The target is bacterial 50S ribosomal protein L17.

Target sequence: MRHGYSKIKFKNGQDANQMLLRKLATNFLMVGKLKTTLKKTKVLKTLLEKLIEKMKVKNEANKNYLLKALGDRKLVERSFSDFGASFVKINGGYVKIIKTGVRNSDGCETALIQWAYPIINKEVAIKDQSSVKKKINKI

Starting minibinder: SVYAIIVRLAAISAYLFDRMEYAQYLYRKTKKSSKTGRRRKRRLGRISNRLKRILKRLSRINNRLYYRYFRLIDQ

Co-folded model of the target and the binder:
Amino acid sequence: MRHGYSKIKFKNGQDANQMLLRKLATNFLMVGKLKTTLKKTKVLKTLLEKLIEKMKVKNEANKNYLLKALGDRKLVERSFSDFGASFVKINGGYVKIIKTGVRNSDGCETALIQWAYPIINKEVAIKDQSSVKKKINKI
Amino acid sequence: SVYAIIVRLAAISAYLFDRMEYAQYLYRKTKKSSKTGRRRKRRLGRISNRLKRILKRLSRINNRLYYRYFRLIDQ
């Protein structure tokens, strides 16, 4: 009773990897696609869809939630401005999973996870501003 | 380009995470009832912990590269 269970110190369990899984989700948000095991793409899809629901409504609770999950203020700001805005009128299905076969090195099924819809990118709008400035200078 | 490096490091991180999880899977499947099994479990644990440390470092590098990339586009 005083010693009724053996506390096993596993640094190698999936629960111990939760921070690394959030970092993998961060990499997805930076790049827009990621190839990994089919099992992990399903876990990532669940995590990402939860995060994107928070991104659709900018308030202090959602900001704090995203900051805790992503750990980067600039990524949280981009999340509201680009990712949230891209999905404001969409209810679920923000990412898609495409099976990519079995990986020879470990025999695992692999898949590609990517955005299901186009993402608003404000950096494209900045390029159009240079065209306007050139026109003004000629007058 | 900085963005191409970010993309490459993200792909490497995903692969190493897969390798870390595979080592953890083999760790769980290896029986500790024998001397050989206990030695194998220790080796697999060391591999997983090393990959975890590498993954944390790659995440920090990619965050810094992303900050740079974001600044360059704002110019």
């Amino acid at each position: 009773m005083r010693h009724g269970y053996s506390k096993i110190k596993f640094k190698n369990g999936q629960d111990a990897n939760q921070m690394l899984l959030r970092k993998l989700a961060t990499n997805f948000l930076m790049v827009g696609k990621l190839k990994t095991t089919l099992k992990k793409t399903k876990v990532l899809k669940t995590l990402l869809e939860k995060l994107i629901e928070k991104m659709k409504v900018k308030n202090e609770a959602n900001k704090n939630y995203l900051l805790k999950a992503l750990g980067d203020r600039k990524l949280v700001e981009r999340s509201f401005s680009d990712f949230g805005a891209s999905f404001v009128k969409i209810n679920g299905g923000y990412v898609k999973i495409i099976k990519t076969g079995v990986r020879n090195s470990d025999g695992c099924e692999t898949a590609l996870i990517q955005w299901a819809y186009p993402i608003i990118n404000k950096e494209v709008a900045i390029k159009d501003q240079s065209s306007v400035k050139k026109k003004i200078n000629k007058i | 380009s900085v963005y191409a490096i970010i993309v490459r490091l993200a792909a490497i991180s995903a692969y190493l995470f897969d390798r870390m999880e595979y080592a953890q899977y083999l760790y769980r499947k290896t029986k500790k009832s024998s001397k050989t099994g206990r030695r194998r479990k220790r080796r697999l644990g060391r591999i997983s912990n090393r990959l975890k440390r590498i993954l944390k470092r790659l995440s920090r590098i990619n965050n810094r590269l992303y900050y740079r990339y974001f600044r360059l586009i704002d110019q």

Every structure and binding effect described here is predicted by computation, not measured.

The first variant changes the binder's Y to R at position 27 and Y to K at position 67. Y27, in helix 1, lies against target F10, and Y67, in helix 2, against target K74. The result is a large predicted gain, and this becomes the baseline, the design on which further changes are made. R27 has no steady partner and K67 only grazes target D72, but the binder shifts: its Y3 hydrogen-bonds to the target's M30 backbone and its N62 to target N27, while its Y66 meets target T26. The new seating may explain the gain, though neither change can be credited alone.

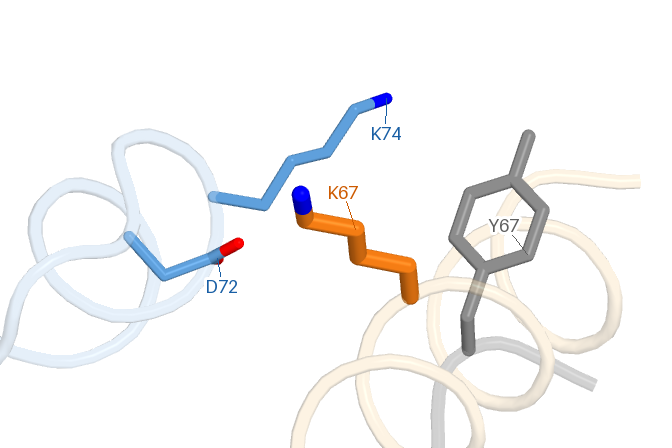
Y to K at position 67, with the old side chain gray, the new one orange, and target D72 and K74 blue. Only one of the repeated predictions is pictured each time, with dashes for its possible hydrogen bonds; the text goes by what most predictions agree on, which may be fewer bonds.

Next come D to N at position 18, R to L at 19 and D to Y at 74. In helix 1, D18 forms salt bridges with target K40 and R103 and a hydrogen bond with T36. Binder R19 pairs with target D106, and D74, in helix 2, with target K74. The variant ranks far lower and is dropped. It has no reliable placement on the target, plausibly because all these charge pairs are removed.

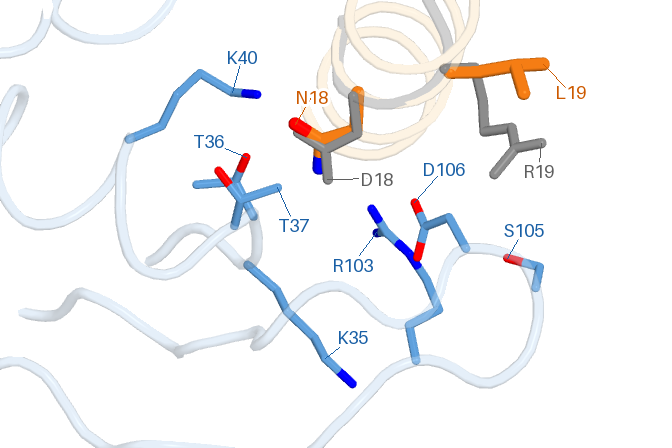
D to N at 18 and R to L at 19, overlaid on the baseline pose near target K40, R103 and D106.

F to R at position 17 replaces a helix 1 ring lying among target L20, L21, L24 and K40. This single change is predicted to be strongly deleterious, leaving no dependable pose. The leucine patch probably cannot accommodate a buried charge.

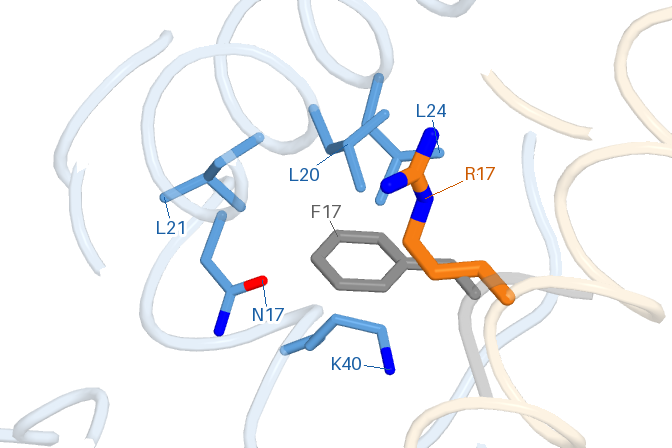
F to R at 17, overlaid on the baseline pose among target L20, L21 and L24.

In helix 2, T to K at position 36 comes with S to I at 59 and Y to M at 66. T36 has no steady partner, S59 touches target K23, and Y66 contacts target T26, N27 and M30. The combination is predicted to be neutral, so the baseline stays. I59 and M66 still reach target K23 and M30 respectively, and binder K67 gains a salt bridge to target D72. The ring at 66 appears replaceable.

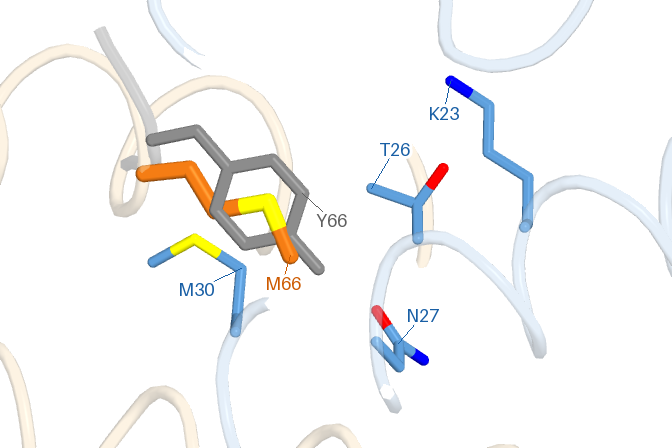
Y to M at 66, beside target T26, N27 and M30.

Y to V at position 3 alters the helix 1 residue that hydrogen-bonds to the target's M30 backbone. The variant ranks about level and is not kept. V3 makes no lasting contact, and binder N62 loses its bond to target N27, suggesting that neither hydrogen bond contributes much.

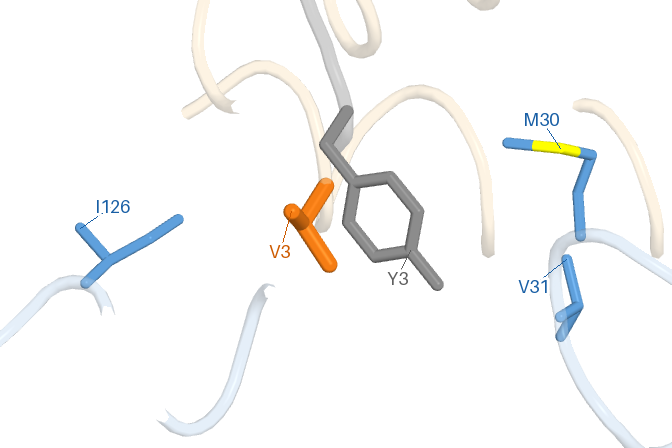
Y to V at 3, near target M30 and V31.

Another variant combines Y to T at position 3, D to Q at 18 and N to K at 63. Y3 bonds to target M30, D18 bridges target K40 and R103, and N63 brushes target K23. A large predicted loss follows, with no trustworthy pose. Since position 3 tolerates valine, suspicion falls on the lost charge at 18, or the new lysine near target K23.

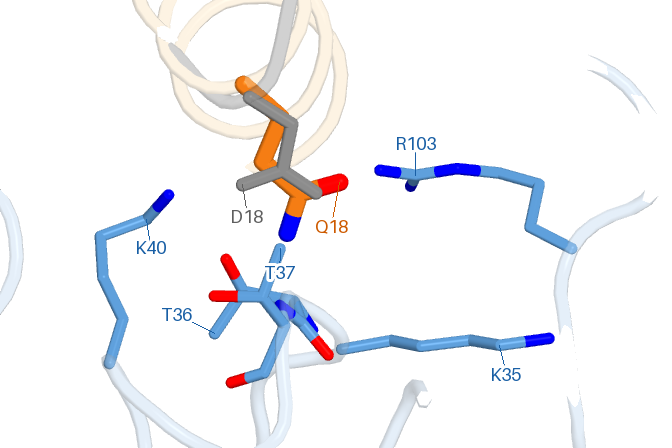
D to Q at 18, overlaid on the baseline pose near target T36, K40 and R103.

F to L at position 17 is joined by Y to R at 66 and F to Q at 70. F17 occupies the target's leucine patch, while Y66 and F70 share target M30, with F70 also reaching target K74, L75 and R78. This ranks far lower, and its placement is uncertain. Removing three rings probably strips too much nonpolar surface from the two helices.

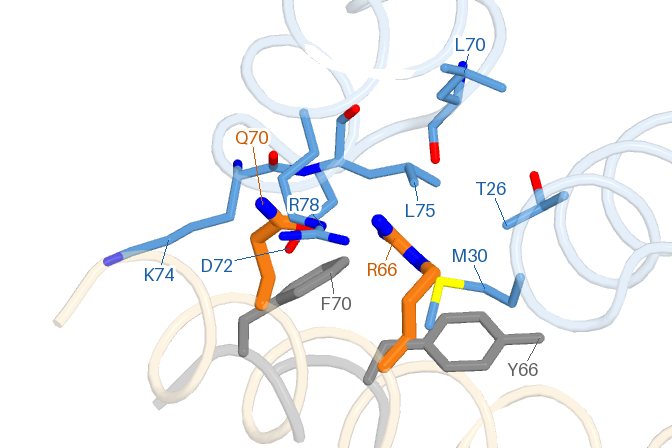
Y to R at 66 and F to Q at 70, overlaid on the baseline pose near target M30, L75 and R78.

The next pair is R to D at position 19 and I to M at 73. R19 bonds to target S105 and D106, whereas I73 hardly reaches target R78. The predicted loss is large, and no clear pose emerges. Repulsion between D19 and target D106 is the likelier cause, though it is not tested alone.

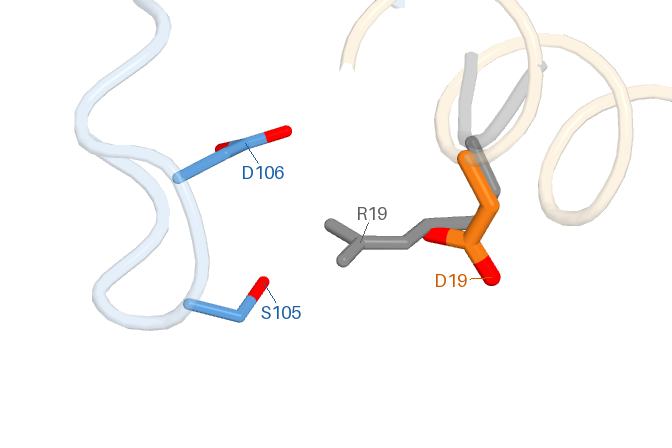
R to D at 19, overlaid on the baseline pose beside target S105 and D106.

Y to I at position 66 replaces the ring that rests on target T26 and M30 and hydrogen-bonds to N27. It ranks higher and becomes the baseline. I66 touches target M30 and D72, binder N62 meets target K23, and binder K67 pairs with target D72. That salt bridge also appears in the neutral methionine variant, so the fit of a compact, branched side chain may matter more.

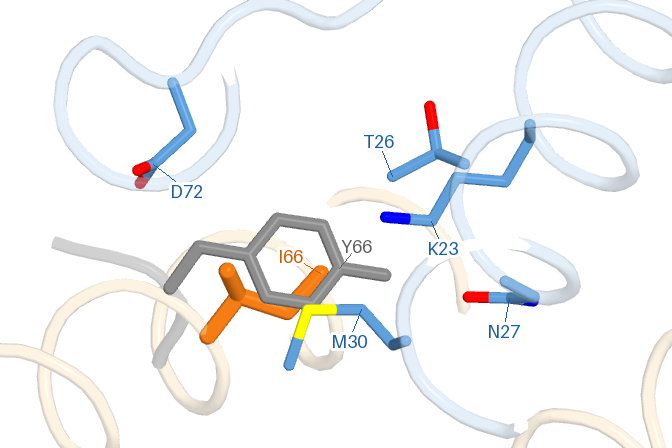
Y to I at 66, with target N27, M30 and D72.

R to E at position 19, M to K at 20 and N to D at 62 alter residues touching target D106, L20 and K23, respectively. Together they are predicted to be strongly deleterious, with no reliable pose. An acid facing target D106 and a charge against target L20 are both plausible causes.

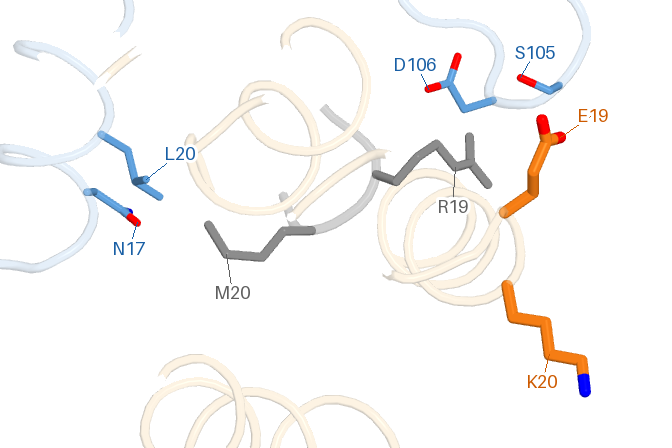
R to E at 19 and M to K at 20, overlaid on the baseline pose near target L20 and D106.

D to T at position 18 and S to D at 59 change the partner of target K40 and R103 and a neighbour of target K23. The variant ranks far below the baseline and cannot be placed with confidence. Threonine cannot form aspartate's salt bridges, which may explain this, although D59 could contribute.

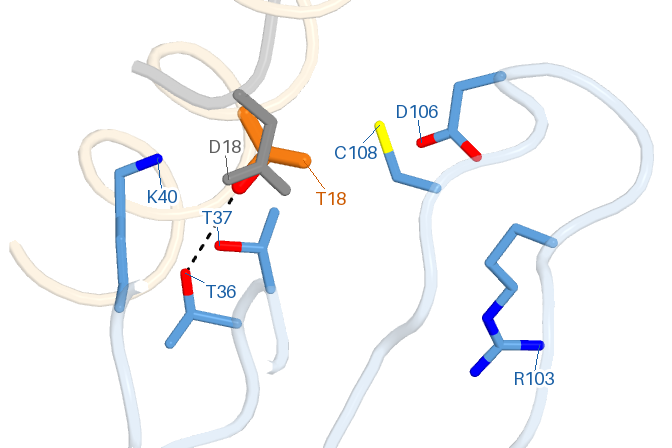
D to T at 18, with target T36, K40 and R103.

D to L at position 18 and D to N at 74 replace the acids facing target K40 and R103 at one site and target K74 at the other. The outcome is a large predicted loss, without a dependable pose. Leucine roughly matches aspartate's shape, so the missing charges and polarity probably matter most.

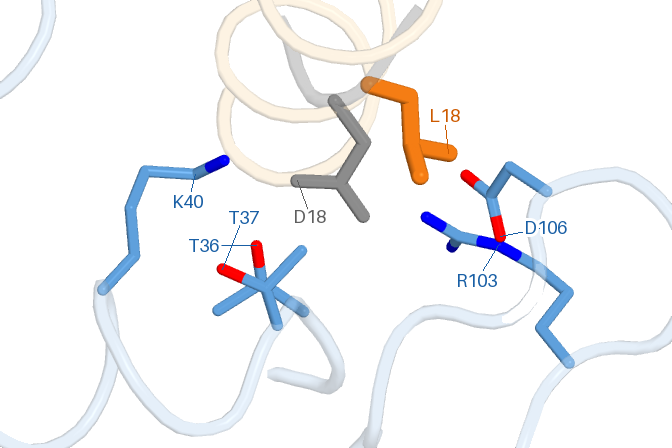
D to L at 18, overlaid on the baseline pose near target K40 and R103.

A to Y at position 10 enlarges a helix 1 residue that rests against target N27. It ranks lower and is set aside. Y10 hydrogen-bonds to the backbone of target L24 and F28 and reaches V31 and L34, but binder D18 and E21 lose packing against target T36 and K40, respectively. Despite its added contacts, the ring may disturb the charged site.

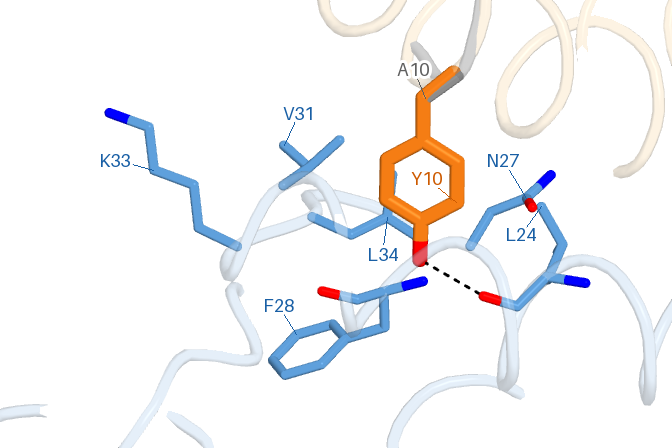
A to Y at 10, among target L24, N27, F28 and L34.

Y to L at position 3, D to N at 18 and S to N at 59 affect contacts with target M30, the target's K40 and R103 pair, and target K23, respectively. The set is predicted to be strongly deleterious, and the pose is unresolved. Asparagine resembles aspartate but is uncharged, again pointing to the charge at 18 without isolating it.

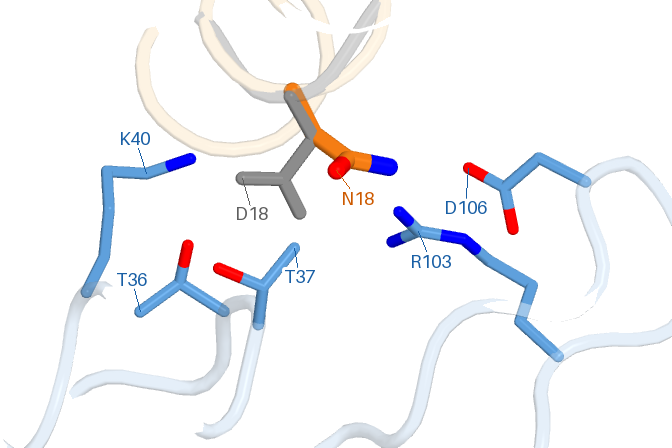
D to N at 18, overlaid on the baseline pose beside target T36, K40 and R103.

The next variant carries S to I at position 13, K to G at 32 in the loop, and K to F at 52 in helix 2. Of the old residues, only K52 has a steady contact, with target A16. The changes bring a predicted gain and all enter the baseline. I13 leans on target K23, F52 covers target A16, M19 and L20, and G32 has no steady partner. Wider nonpolar coverage is a likely reason, though each change's share is unknown.

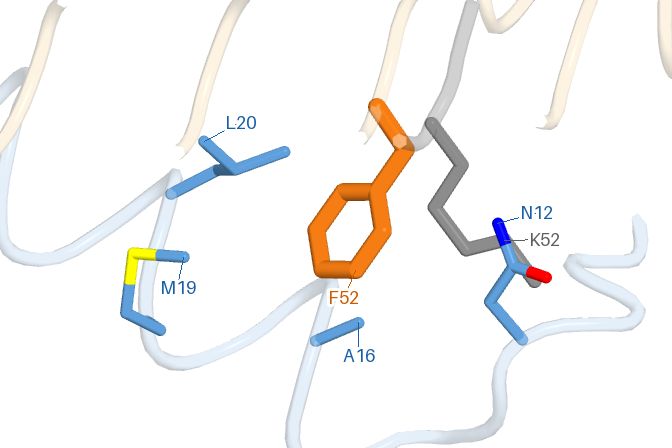
K to F at 52, with target A16, M19 and L20.

Y to N at position 22 comes with L to N at 55 and S to Y at 59. Y22 lies against target D106 and L55 against target L20, while S59 skims target M19, L20 and K23. This ranks far lower. Both asparagines scarcely reach the old partners, and Y59 settles on target K23, which loses its packing with binder I13 and its hydrogen bond to binder N62. Lost packing and crowding may both contribute.

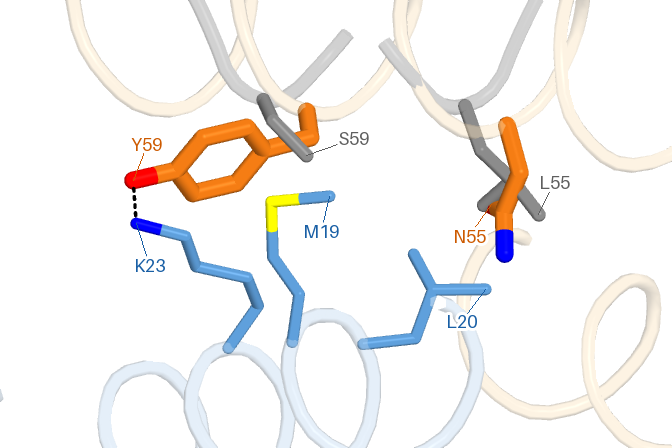
S to Y at 59 and L to N at 55, near target M19, L20 and K23.

In helix 1, A to W at position 14, M to Y at 20 and E to Y at 21 replace residues contacting target L34, L20 and K40, respectively. The predicted loss is large, with no credible pose. Tryptophan probably overfills alanine's space, and tyrosine cannot keep E21's salt bridge.

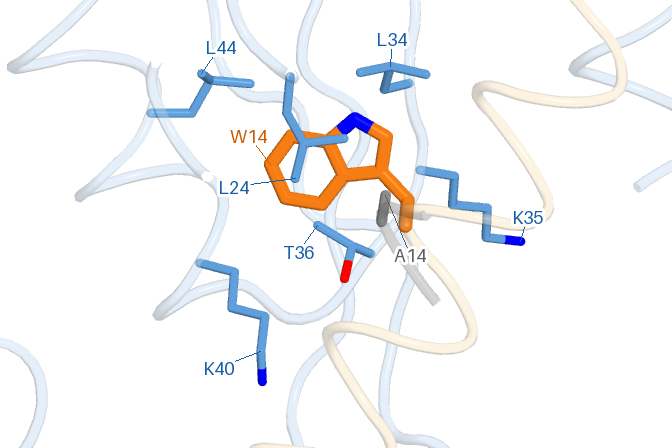
A to W at 14, near target L24, L34 and K40.

The best design overall carries I13, R27, G32, F52, I66 and K67. It ranks far higher than the start and has a confidently predicted interface.

Final sequence: SVYAIIVRLAAIIAYLFDRMEYAQYLRRKTKGSSKTGRRRKRRLGRISNRLFRILKRLSRINNRLIKRYFRLIDQ

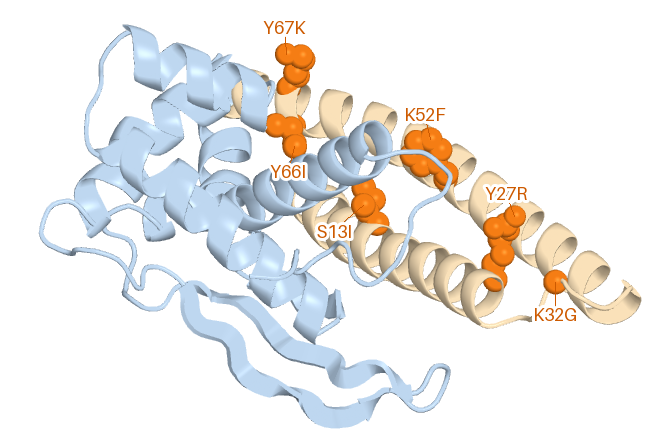
The final complex, with the target pale blue, the binder pale orange and side chains that differ from the start as orange spheres.

The predictions favor a nonpolar core flanked by matched charges. Binder F17 belongs on the target's L20, L21 and L24 patch, supported by hydrophobic M20, F52 and L55, with I13 against target K23. Around target M30, they favor a branched I66 and retaining the aromatic F70. The binder's charges should complement the target's: D18 toward K40 and R103, E21 toward K40, R19 toward D106, K67 toward D72 and D74 toward K74. Evidence for these pairs comes from combined changes and is most consistent for D18 and R19. Position 3 is more forgiving.

The predictions disfavor charge in the leucine patch, a neutral residue at 18, an acid at 19, and bulky rings at 10 and probably at 14 and 59, even where a larger side chain adds contacts.